# A nanobody against an Hpt domain-containing protein

The target is an Hpt domain-containing protein from Devosiaceae.

Target sequence: MARSLEALFPAAYEAAARRRPIDLVHLAKQTLGDWALECEVMRMFDEVARTYFGRLEASTNSQELLVNLHALKGAASGVGAWGIVDMCKLAEHEVRQGDINPERIDDIAMTVEETRVFIAELLEDEPI

Starting nanobody, numbered sequentially along the chain: EVQLVESGGGLVQAGGSLRLSCVASGITDGLVIMAWYRQPPGNERDWVATIKVRSTDYADSVKGRFTVSRDNAKNTLYLQMNSLEPEDTATYYCWDGIREIWGQGTLVTVSS

In silico complex, binder last:
């Protein structure tokens, strides 16, 4: 059998990729395997994540919080940062119910930071 | 079902201090985004302070004199008011930014 692991065990392969801060398999597919483009997308996400999380932290009501959660979720989905996506989905649901767990925003902050560290380490030796 | 009840208002001399409390009942998770507003007699309700996820903001007129805090073990928001001035006389209201509800207010009167 001369197929890739992705083709033979797609669910397990996707599960392993989803455990990293960024699903590099997803990103490679979106950029057609162009590593320079993947790096640029990750650098852009690093800046966008900082900005959008800053807006989320600055929210003063439920509507602002929902708008900013949606924005962060959208950016994260684009680069395959599924941990951020999943937490934003949970937070959005909780806010709509009026019962958001105070620790939820801290969880998002930690996941965003882990993702930003992952990007920084991955790109440490890459030329700009 | 969810209610905010302010307390701790009263009469105080200029230069004095007062601590307001806002107890939230009927919630299960706790306080995340909360604010204090005040309505001086005959005026509109003015923003005083907001406590957010990781930071606090204050109106310029109270910065350095007022401190907002929360205790999620008690679902209570606090406003510590120091160096009170007659211009601080108002009904103070608690506001929950997630549930978008107001308390009924507590009156603070600062005499000279």
């Amino acid at each position: 059998m001369a197929r890739s692991l992705e083709a033979l065990f797609p669910a397990a392969y996707e599960a392993a990729a989803r455990r990293r801060p960024i699903d590099l398999v997803h990103l490679a597919k979106q950029t057609l395997g162009d590593w320079a483009l993947e790096c640029e997308v990750m650098r852009m996400f690093d800046e966008v994540a900082r900005t959008y999380f800053g807006r989320l932290e600055a929210s003063t009501n439920s509507q602002e919080l929902l708008v900013n959660l949606h924005a962060l979720k959208g950016a994260a989905s684009g680069v395959g940062a599924w941990g951020i996506v999943d937490m934003c989905k949970l937070a959005e649901h909780e806010v709509r119910q009026g019962d958001i767990n105070p620790e939820r925003i801290d969880d998002i902050a930690m996941t965003v930071e882990e993702t930003r560290v992952f990007i920084a380490e991955l790109l440490e030796d890459e030329p700009i | 079902e969810v209610q905010l009840v302010e307390s701790g208002g009263g009469l105080v001399q200029a230069g004095g201090s007062l601590r307001l409390s806002c107890v939230a009942s009927g919630i299960t998770d706790g306080l995340v985004i909360m604010a204090w507003y005040r309505q001086p007699p005959g005026n509109e309700r003015d923003w005083v302070a907001t406590i957010k996820v990781r930071s606090t903001d204050y109106a310029d007129s109270v910065k350095g004199r007022f401190t907002v805090s929360r205790d999620n073990a008690k679902n209570t928001l606090y406003l510590q008011m120091n160096s009170l001035e007659p211009e601080d006389t108002a009904t103070y209201y608690c506001w929950d930014g997630i549930r978008e509800i107001w308390g009924q207010g507590t009156l603070v009167t600062v005499s000279s």

Every structure and outcome here reflects a prediction model's view of the interface, not a laboratory measurement.

## CDR3 and CDR1 at the target loop around Asp99

The first step is p.Ile98Pro, and with it in place the binder is predicted to fall far below the starting design, which serves as the reference until bettered. Ile98 in CDR3 rests against target Gly98 and Ile100, whereas the proline variant has no reliable bound arrangement. Proline may distort the loop as well as reduce its nonpolar reach.

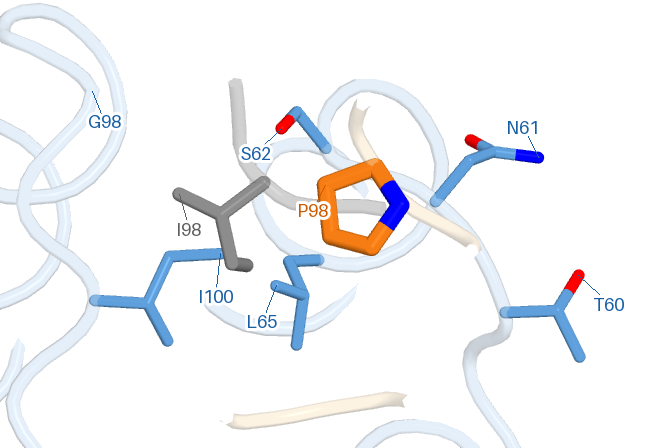
The p.Ile98Pro site, with the old side chain gray, the new one orange, and target residues including Gly98 and Ile100 blue. In every panel, a dashed line is a polar contact in that particular model; the text counts only contacts that most of the models share.

Given p.Arg99Glu, the model expects greatly diminished binding. Binder Arg99 lies against target Gly98 and hydrogen-bonds to its backbone; with glutamate, the binder cannot be placed with confidence. Repulsion from nearby target Asp99 is a plausible cause, and the edit is dropped.

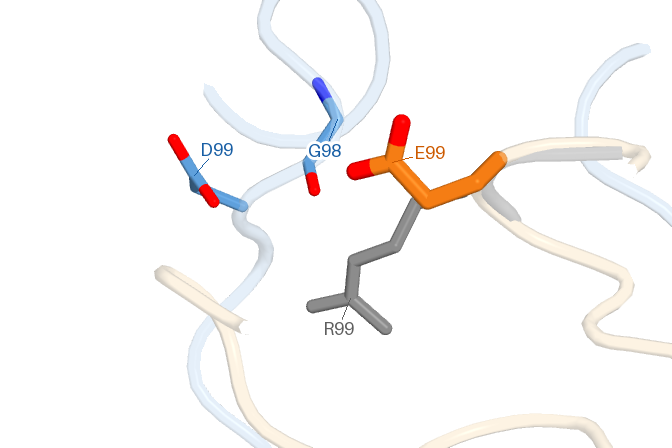
The p.Arg99Glu variant laid onto the reference pose, beside target Gly98 and Asp99.

After p.Asp29Asn/p.Arg99Lys, predicted binding moves upward, and this design becomes the reference. In CDR1, Asp29 holds a negative charge close to target Asp99, while neutral Asn29 hydrogen-bonds to that residue's backbone. Binder Lys99 keeps arginine's contacts with target Gly98, and binder Lys52 gains a hydrogen bond to the backbone of target Glu57. Relief of repulsion is the likely benefit, although the pairing prevents crediting either edit alone.

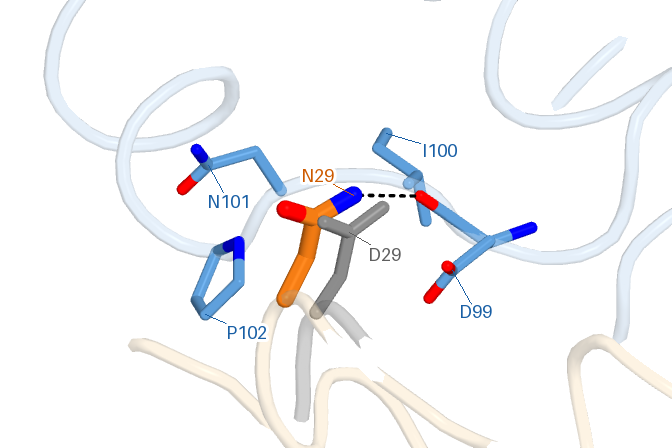
The p.Asp29Asn site with target Asp99, Ile100, Asn101 and Pro102.

## CDR1 and its neighbors near target Thr60 and Pro102

With p.Gly30Ile/p.Ser55Thr in place, the modelled binder underperforms the reference by a wide margin. Binder Gly30 only grazes target Ile100 and Pro102, as Ser55 in CDR2 does target Glu57, yet the variant has no dependable pose. Branched side chains may crowd these sites or alter the loops. Neither edit is kept.

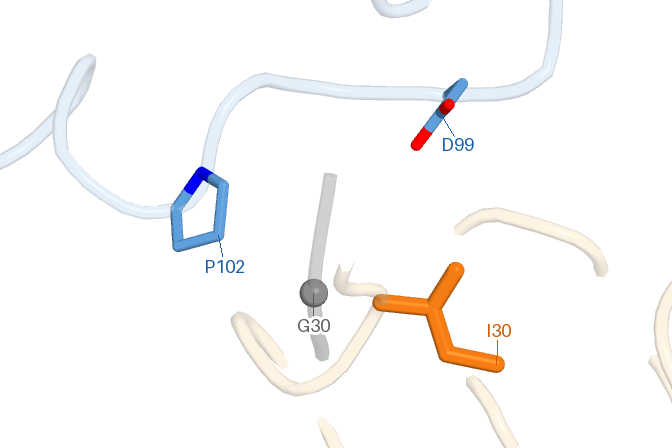
The p.Gly30Ile site with target Asp99 and Pro102.

Given p.Ile33Phe, expected binding is sharply diminished, so isoleucine stays. Ile33 in CDR1 sits against target Thr60 and Asn61, and no convincing complex emerges with phenylalanine. The aromatic ring probably fits this space poorly.

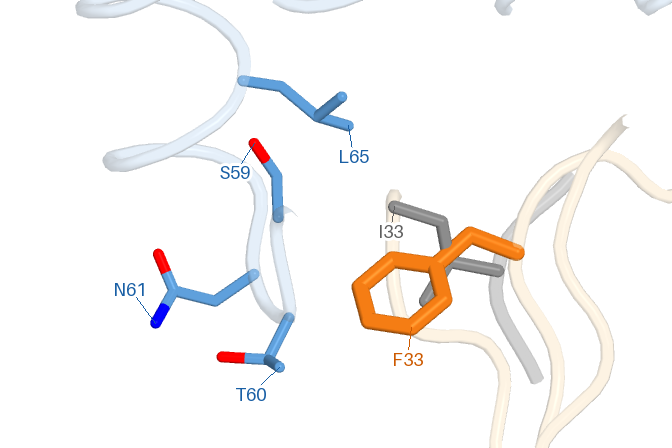
The p.Ile33Phe site with target Ser59, Thr60, Asn61 and Leu65.

Per the model, binding after p.Leu31Asp/p.Lys52Asp moves far downward, and both edits are discarded. Binder Leu31 brushes target Pro102, and Lys52 in CDR2 hydrogen-bonds to the backbone of target Glu57. With the aspartates, placement becomes uncertain, perhaps because they bring negative charge toward an already acidic surface.

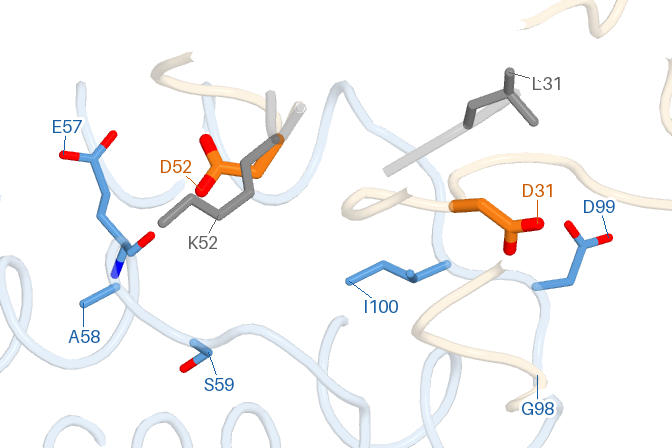
The p.Leu31Asp/p.Lys52Asp variant laid onto the reference pose, near target Glu57, Ala58, Asp99 and Ile100.

With p.Ile33Thr/p.Ile98Met, the binder is predicted to trail far behind the reference, which stands. The original isoleucines cover target Thr60 and Asn61 on one side and Gly98 and Ile100 on the other; the variant finds no secure pose. Polar threonine, flexible methionine or both may spoil that fit.

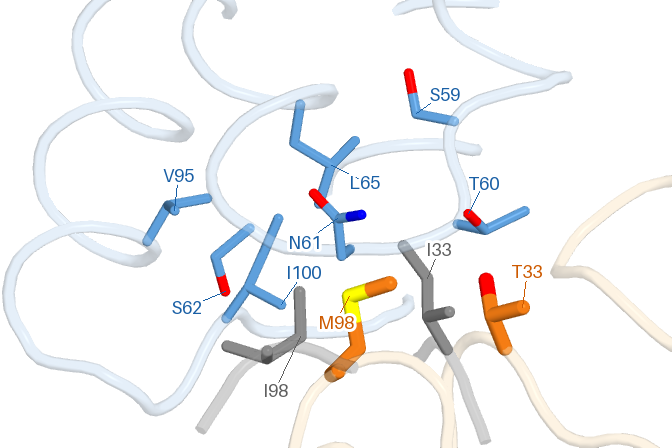
The p.Ile33Thr/p.Ile98Met sites with target residues including Thr60, Asn61 and Ile100.

## Polar contacts around target Asp99

Given p.Lys99Thr, the model expects essentially unaltered binding, and lysine is retained. Binder Thr99 still touches target Gly98 but loses the hydrogen bond to its backbone. The backbone of binder Thr28 gains a hydrogen bond to target Asp99, which may compensate.

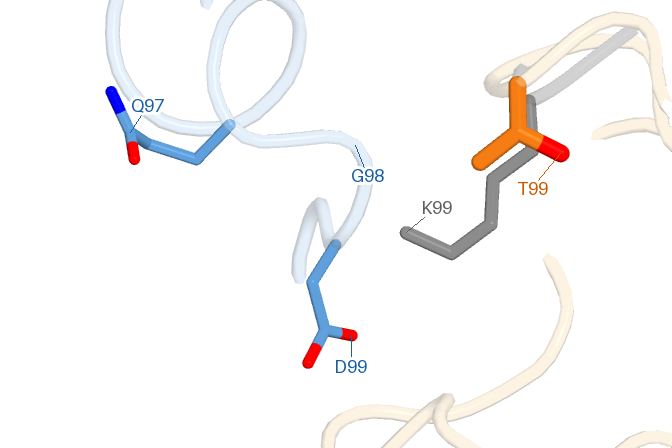
The p.Lys99Thr site with target Gln97, Gly98 and Asp99.

After p.Thr28Arg/p.Gly30Asn, computed binding moves neither clearly up nor down, leaving the reference unchanged. Binder Arg28 replaces threonine's hydrogen bond to target Asp99 with a salt bridge. The same aspartate gains hydrogen bonds from binder Asn30 and a salt bridge from binder Lys99. However, binder Asn29 loses its hold on target Asp99 and Asn101, so the gains and losses seem to cancel.

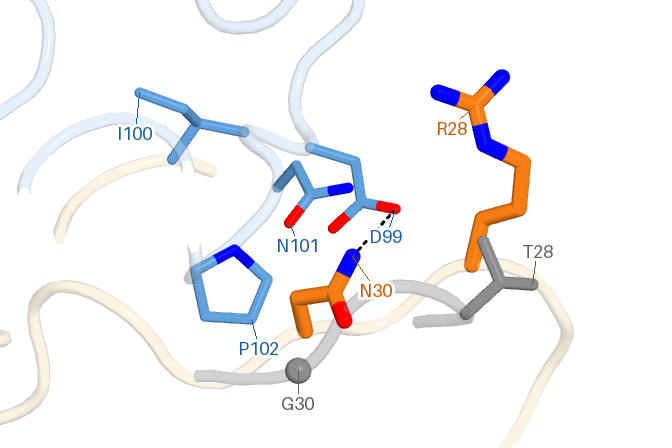
The p.Thr28Arg/p.Gly30Asn sites with target Asp99 through Pro102.

With p.Ile33Thr/p.Lys99Gly in place, the modelled binder greatly underperforms the reference and is set aside. Binder Ile33 normally meets target Thr60 and Asn61, and binder Lys99 meets target Gly98, but this variant has no trustworthy pose. The recurrence of Thr33 casts suspicion on it, though glycine could also loosen CDR3.

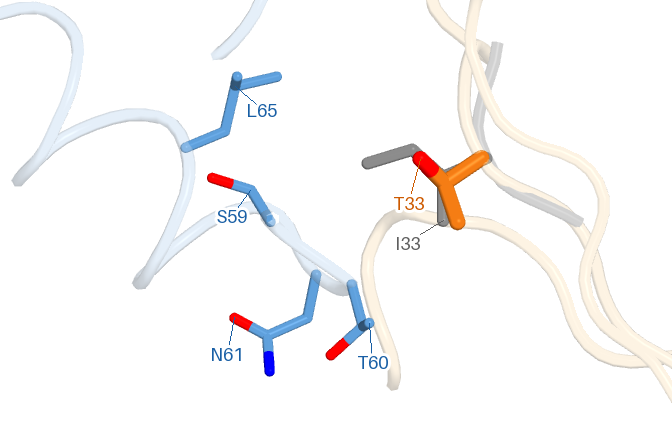
The p.Ile33Thr site, laid onto the reference pose, with target Ser59, Thr60 and Asn61.

Given p.Asn29Leu/p.Gly97Asn, predicted binding is severely diminished, and neither edit survives. Leucine's side chain cannot reproduce the hydrogen bond from binder Asn29 to the backbone of target Asp99. Gly97 in CDR3 pairs backbone to backbone with target Ser62, a close approach that a side chain might obstruct. Without a reliable pose, either explanation remains open.

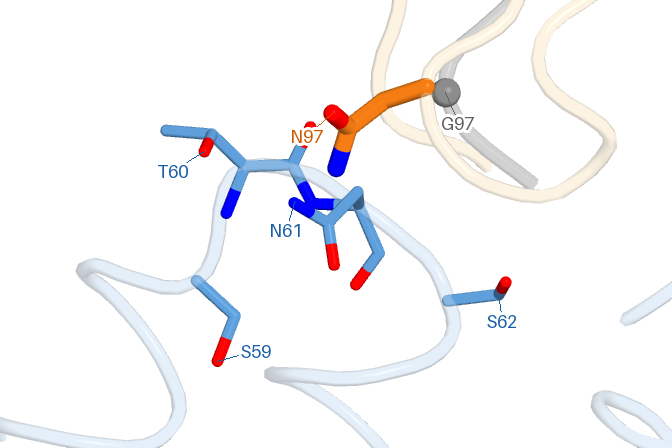
The p.Gly97Asn site, laid onto the reference pose, with target Ser59 through Ser62.

Per the model, binding after p.Asn29Ser moves upward, making this design the reference. Binder Ser29 hydrogen-bonds to target Asp99 through both its backbone and its hydroxyl, and stays against target Asn101. Binder Lys99 gains a salt bridge to that aspartate and binder Ile33 regains target Ser59, although CDR2 loses contacts with target Glu57 and Pro102. The shorter donor may let the loops settle better around the carboxylate.

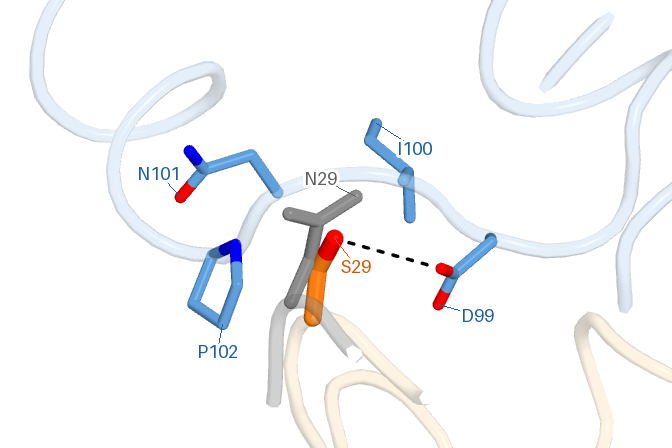
The p.Asn29Ser site with target Asp99 through Pro102.

With p.Ser29His, the binder is predicted to underperform the reference, so serine remains. Binder His29 lies against target Asp99, Ile100 and Asn101 without serine's hydrogen bonds, and binder Lys99 loses its salt bridge. A new backbone hydrogen bond from binder Thr28 apparently does not make up the difference.

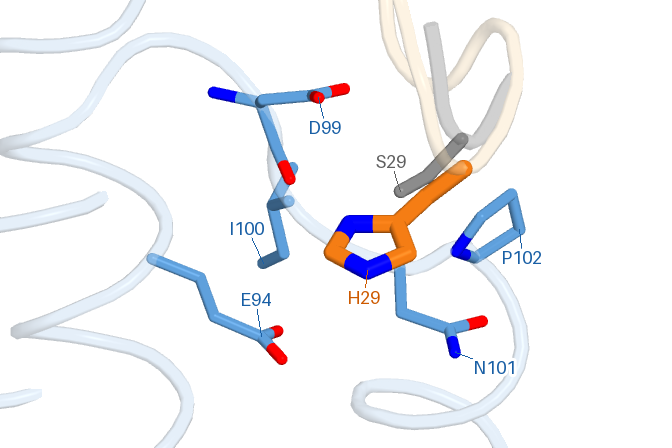
The p.Ser29His site with target residues including Asp99, Ile100 and Asn101.

## The target helices and the adjoining loop

Given p.Arg54Thr/p.Glu100Thr, the model expects much weaker binding, and the pair is dropped. Arg54 in CDR2 forms salt bridges with target Glu57 and Asp106, while Glu100 in CDR3 hydrogen-bonds to target Ser62. The variant cannot be placed reliably. Short, neutral threonines probably cannot supply these links, though the two effects are not separated.

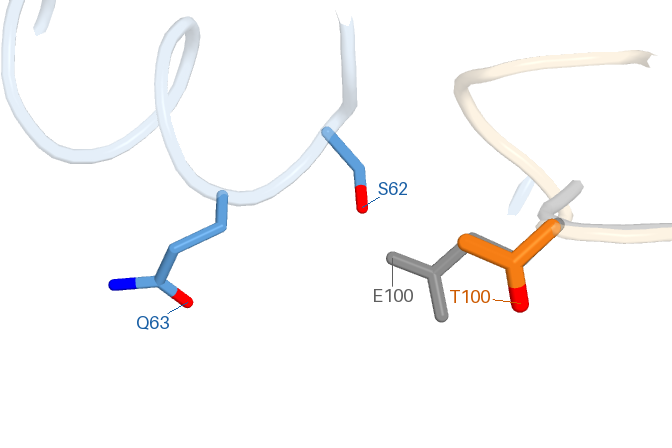
The p.Glu100Thr site, laid onto the reference pose, with target Ser62 and Gln63.

After p.Val53Ile, computed binding rises, and the edit joins the reference. Val53 in CDR2 touches target Ile105; isoleucine keeps that contact and also reaches target Leu56 and Glu57. Binder Lys52 now rests on target Thr60. The extra carbon plausibly fills space between the helices while preserving valine's branching.

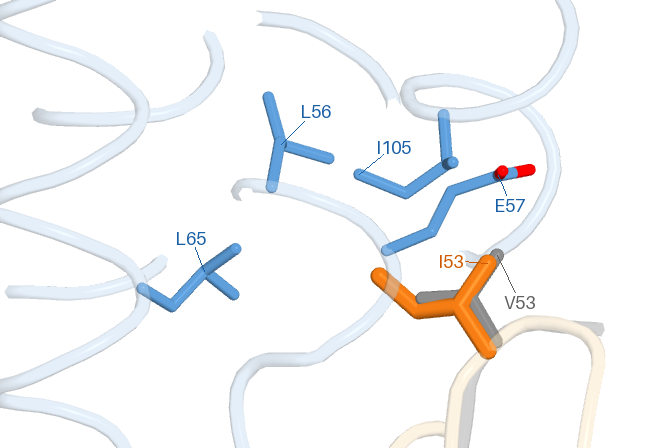
The p.Val53Ile site with target Leu56, Glu57, Leu65 and Ile105.

## Side-chain fit along the target loops

With p.Gly30Gln in place, the modelled binder falls far short of the reference, and glycine stays. Binder Gly30 only skims target Asp99 and Pro102, whereas Gln30 presses against the proline. Binder Ser29 meanwhile loses its backbone hydrogen bond to target Asp99 and its contact with target Asn101. A side chain here may displace its neighbor, a cost that the earlier Asn30 variant perhaps offset with new polar contacts.

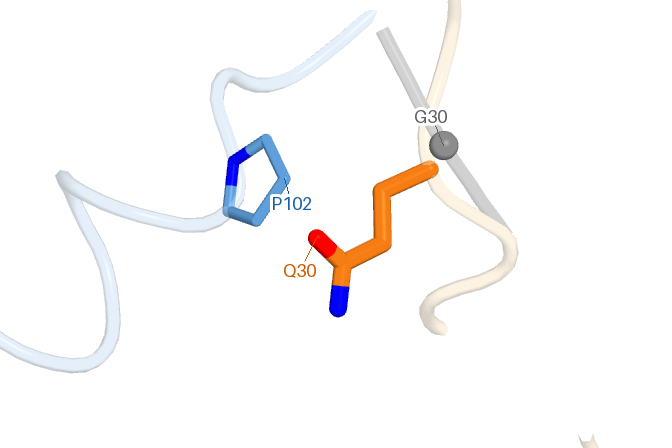
The p.Gly30Gln site with target Pro102.

Given p.Lys99Ser, expected binding is diminished, and lysine is kept. Binder Ser99 hardly reaches target Gly98 and forfeits the salt bridge to target Asp99. Threonine may have been tolerated earlier because that reference had no such bridge to lose.

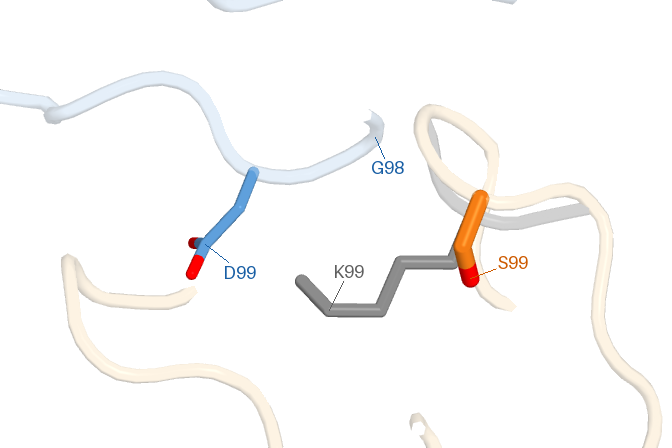
The p.Lys99Ser site with target Gly98 and Asp99.

Per the model, binding after p.Ile33Val moves downward, so the reference holds. Binder Val33 keeps target Thr60 but no longer reaches Ser59, and the salt bridge from binder Arg54 to target Asp106 disappears. Together with the phenylalanine result, this suggests a site closely matched to isoleucine's size.

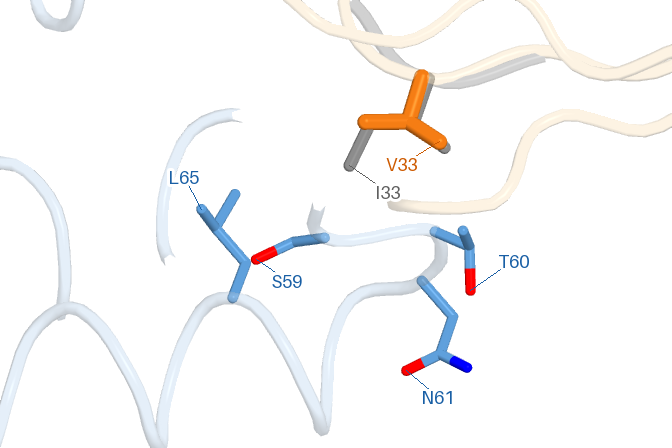
The p.Ile33Val site with target Ser59, Thr60, Asn61 and Leu65.

## The whole interface

The best design carries p.Asp29Ser/p.Val53Ile/p.Arg99Lys. Its interface is confidently modelled, and it is predicted to bind far better than the starting nanobody.

Final sequence: EVQLVESGGGLVQAGGSLRLSCVASGITSGLVIMAWYRQPPGNERDWVATIKIRSTDYADSVKGRFTVSRDNAKNTLYLQMNSLEPEDTATYYCWDGIKEIWGQGTLVTVSS

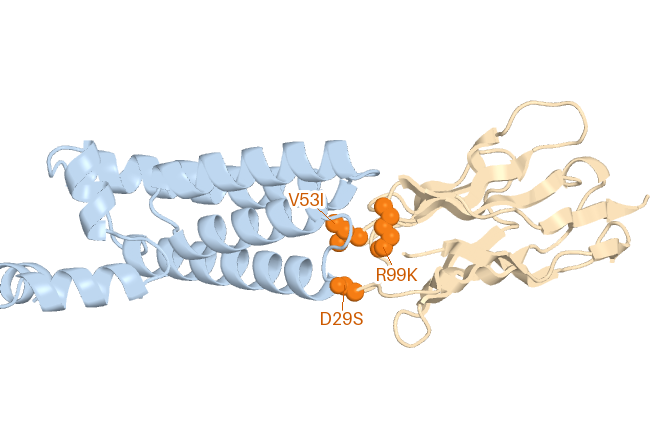
The final complex, with the target pale blue, the binder pale orange, and side chains that differ from the start as orange spheres.

The predictions favor a binder that meets target Asp99 with hydrogen-bond donors and positive charge: a small serine at binder position 29, supported by Thr28 and Lys99. They also favor closely fitted aliphatic side chains, with binder Ile33 against target Ser59 and Thr60, binder Ile53 against target Leu56 and Ile105, and binder Ile98 against target Gly98 and Ile100. Binder Arg54 pairs with the acidic helix residues, and binder Gly97 and Glu100 hold target Ser62, although no step isolates their individual worth.

The predictions disfavor acidic residues near target Asp99, a larger or smaller residue at binder position 33, and proline at 98. They also disfavor bulk at binder positions 29 and 30 when it adds surface contact at the expense of hydrogen bonds to target Asp99.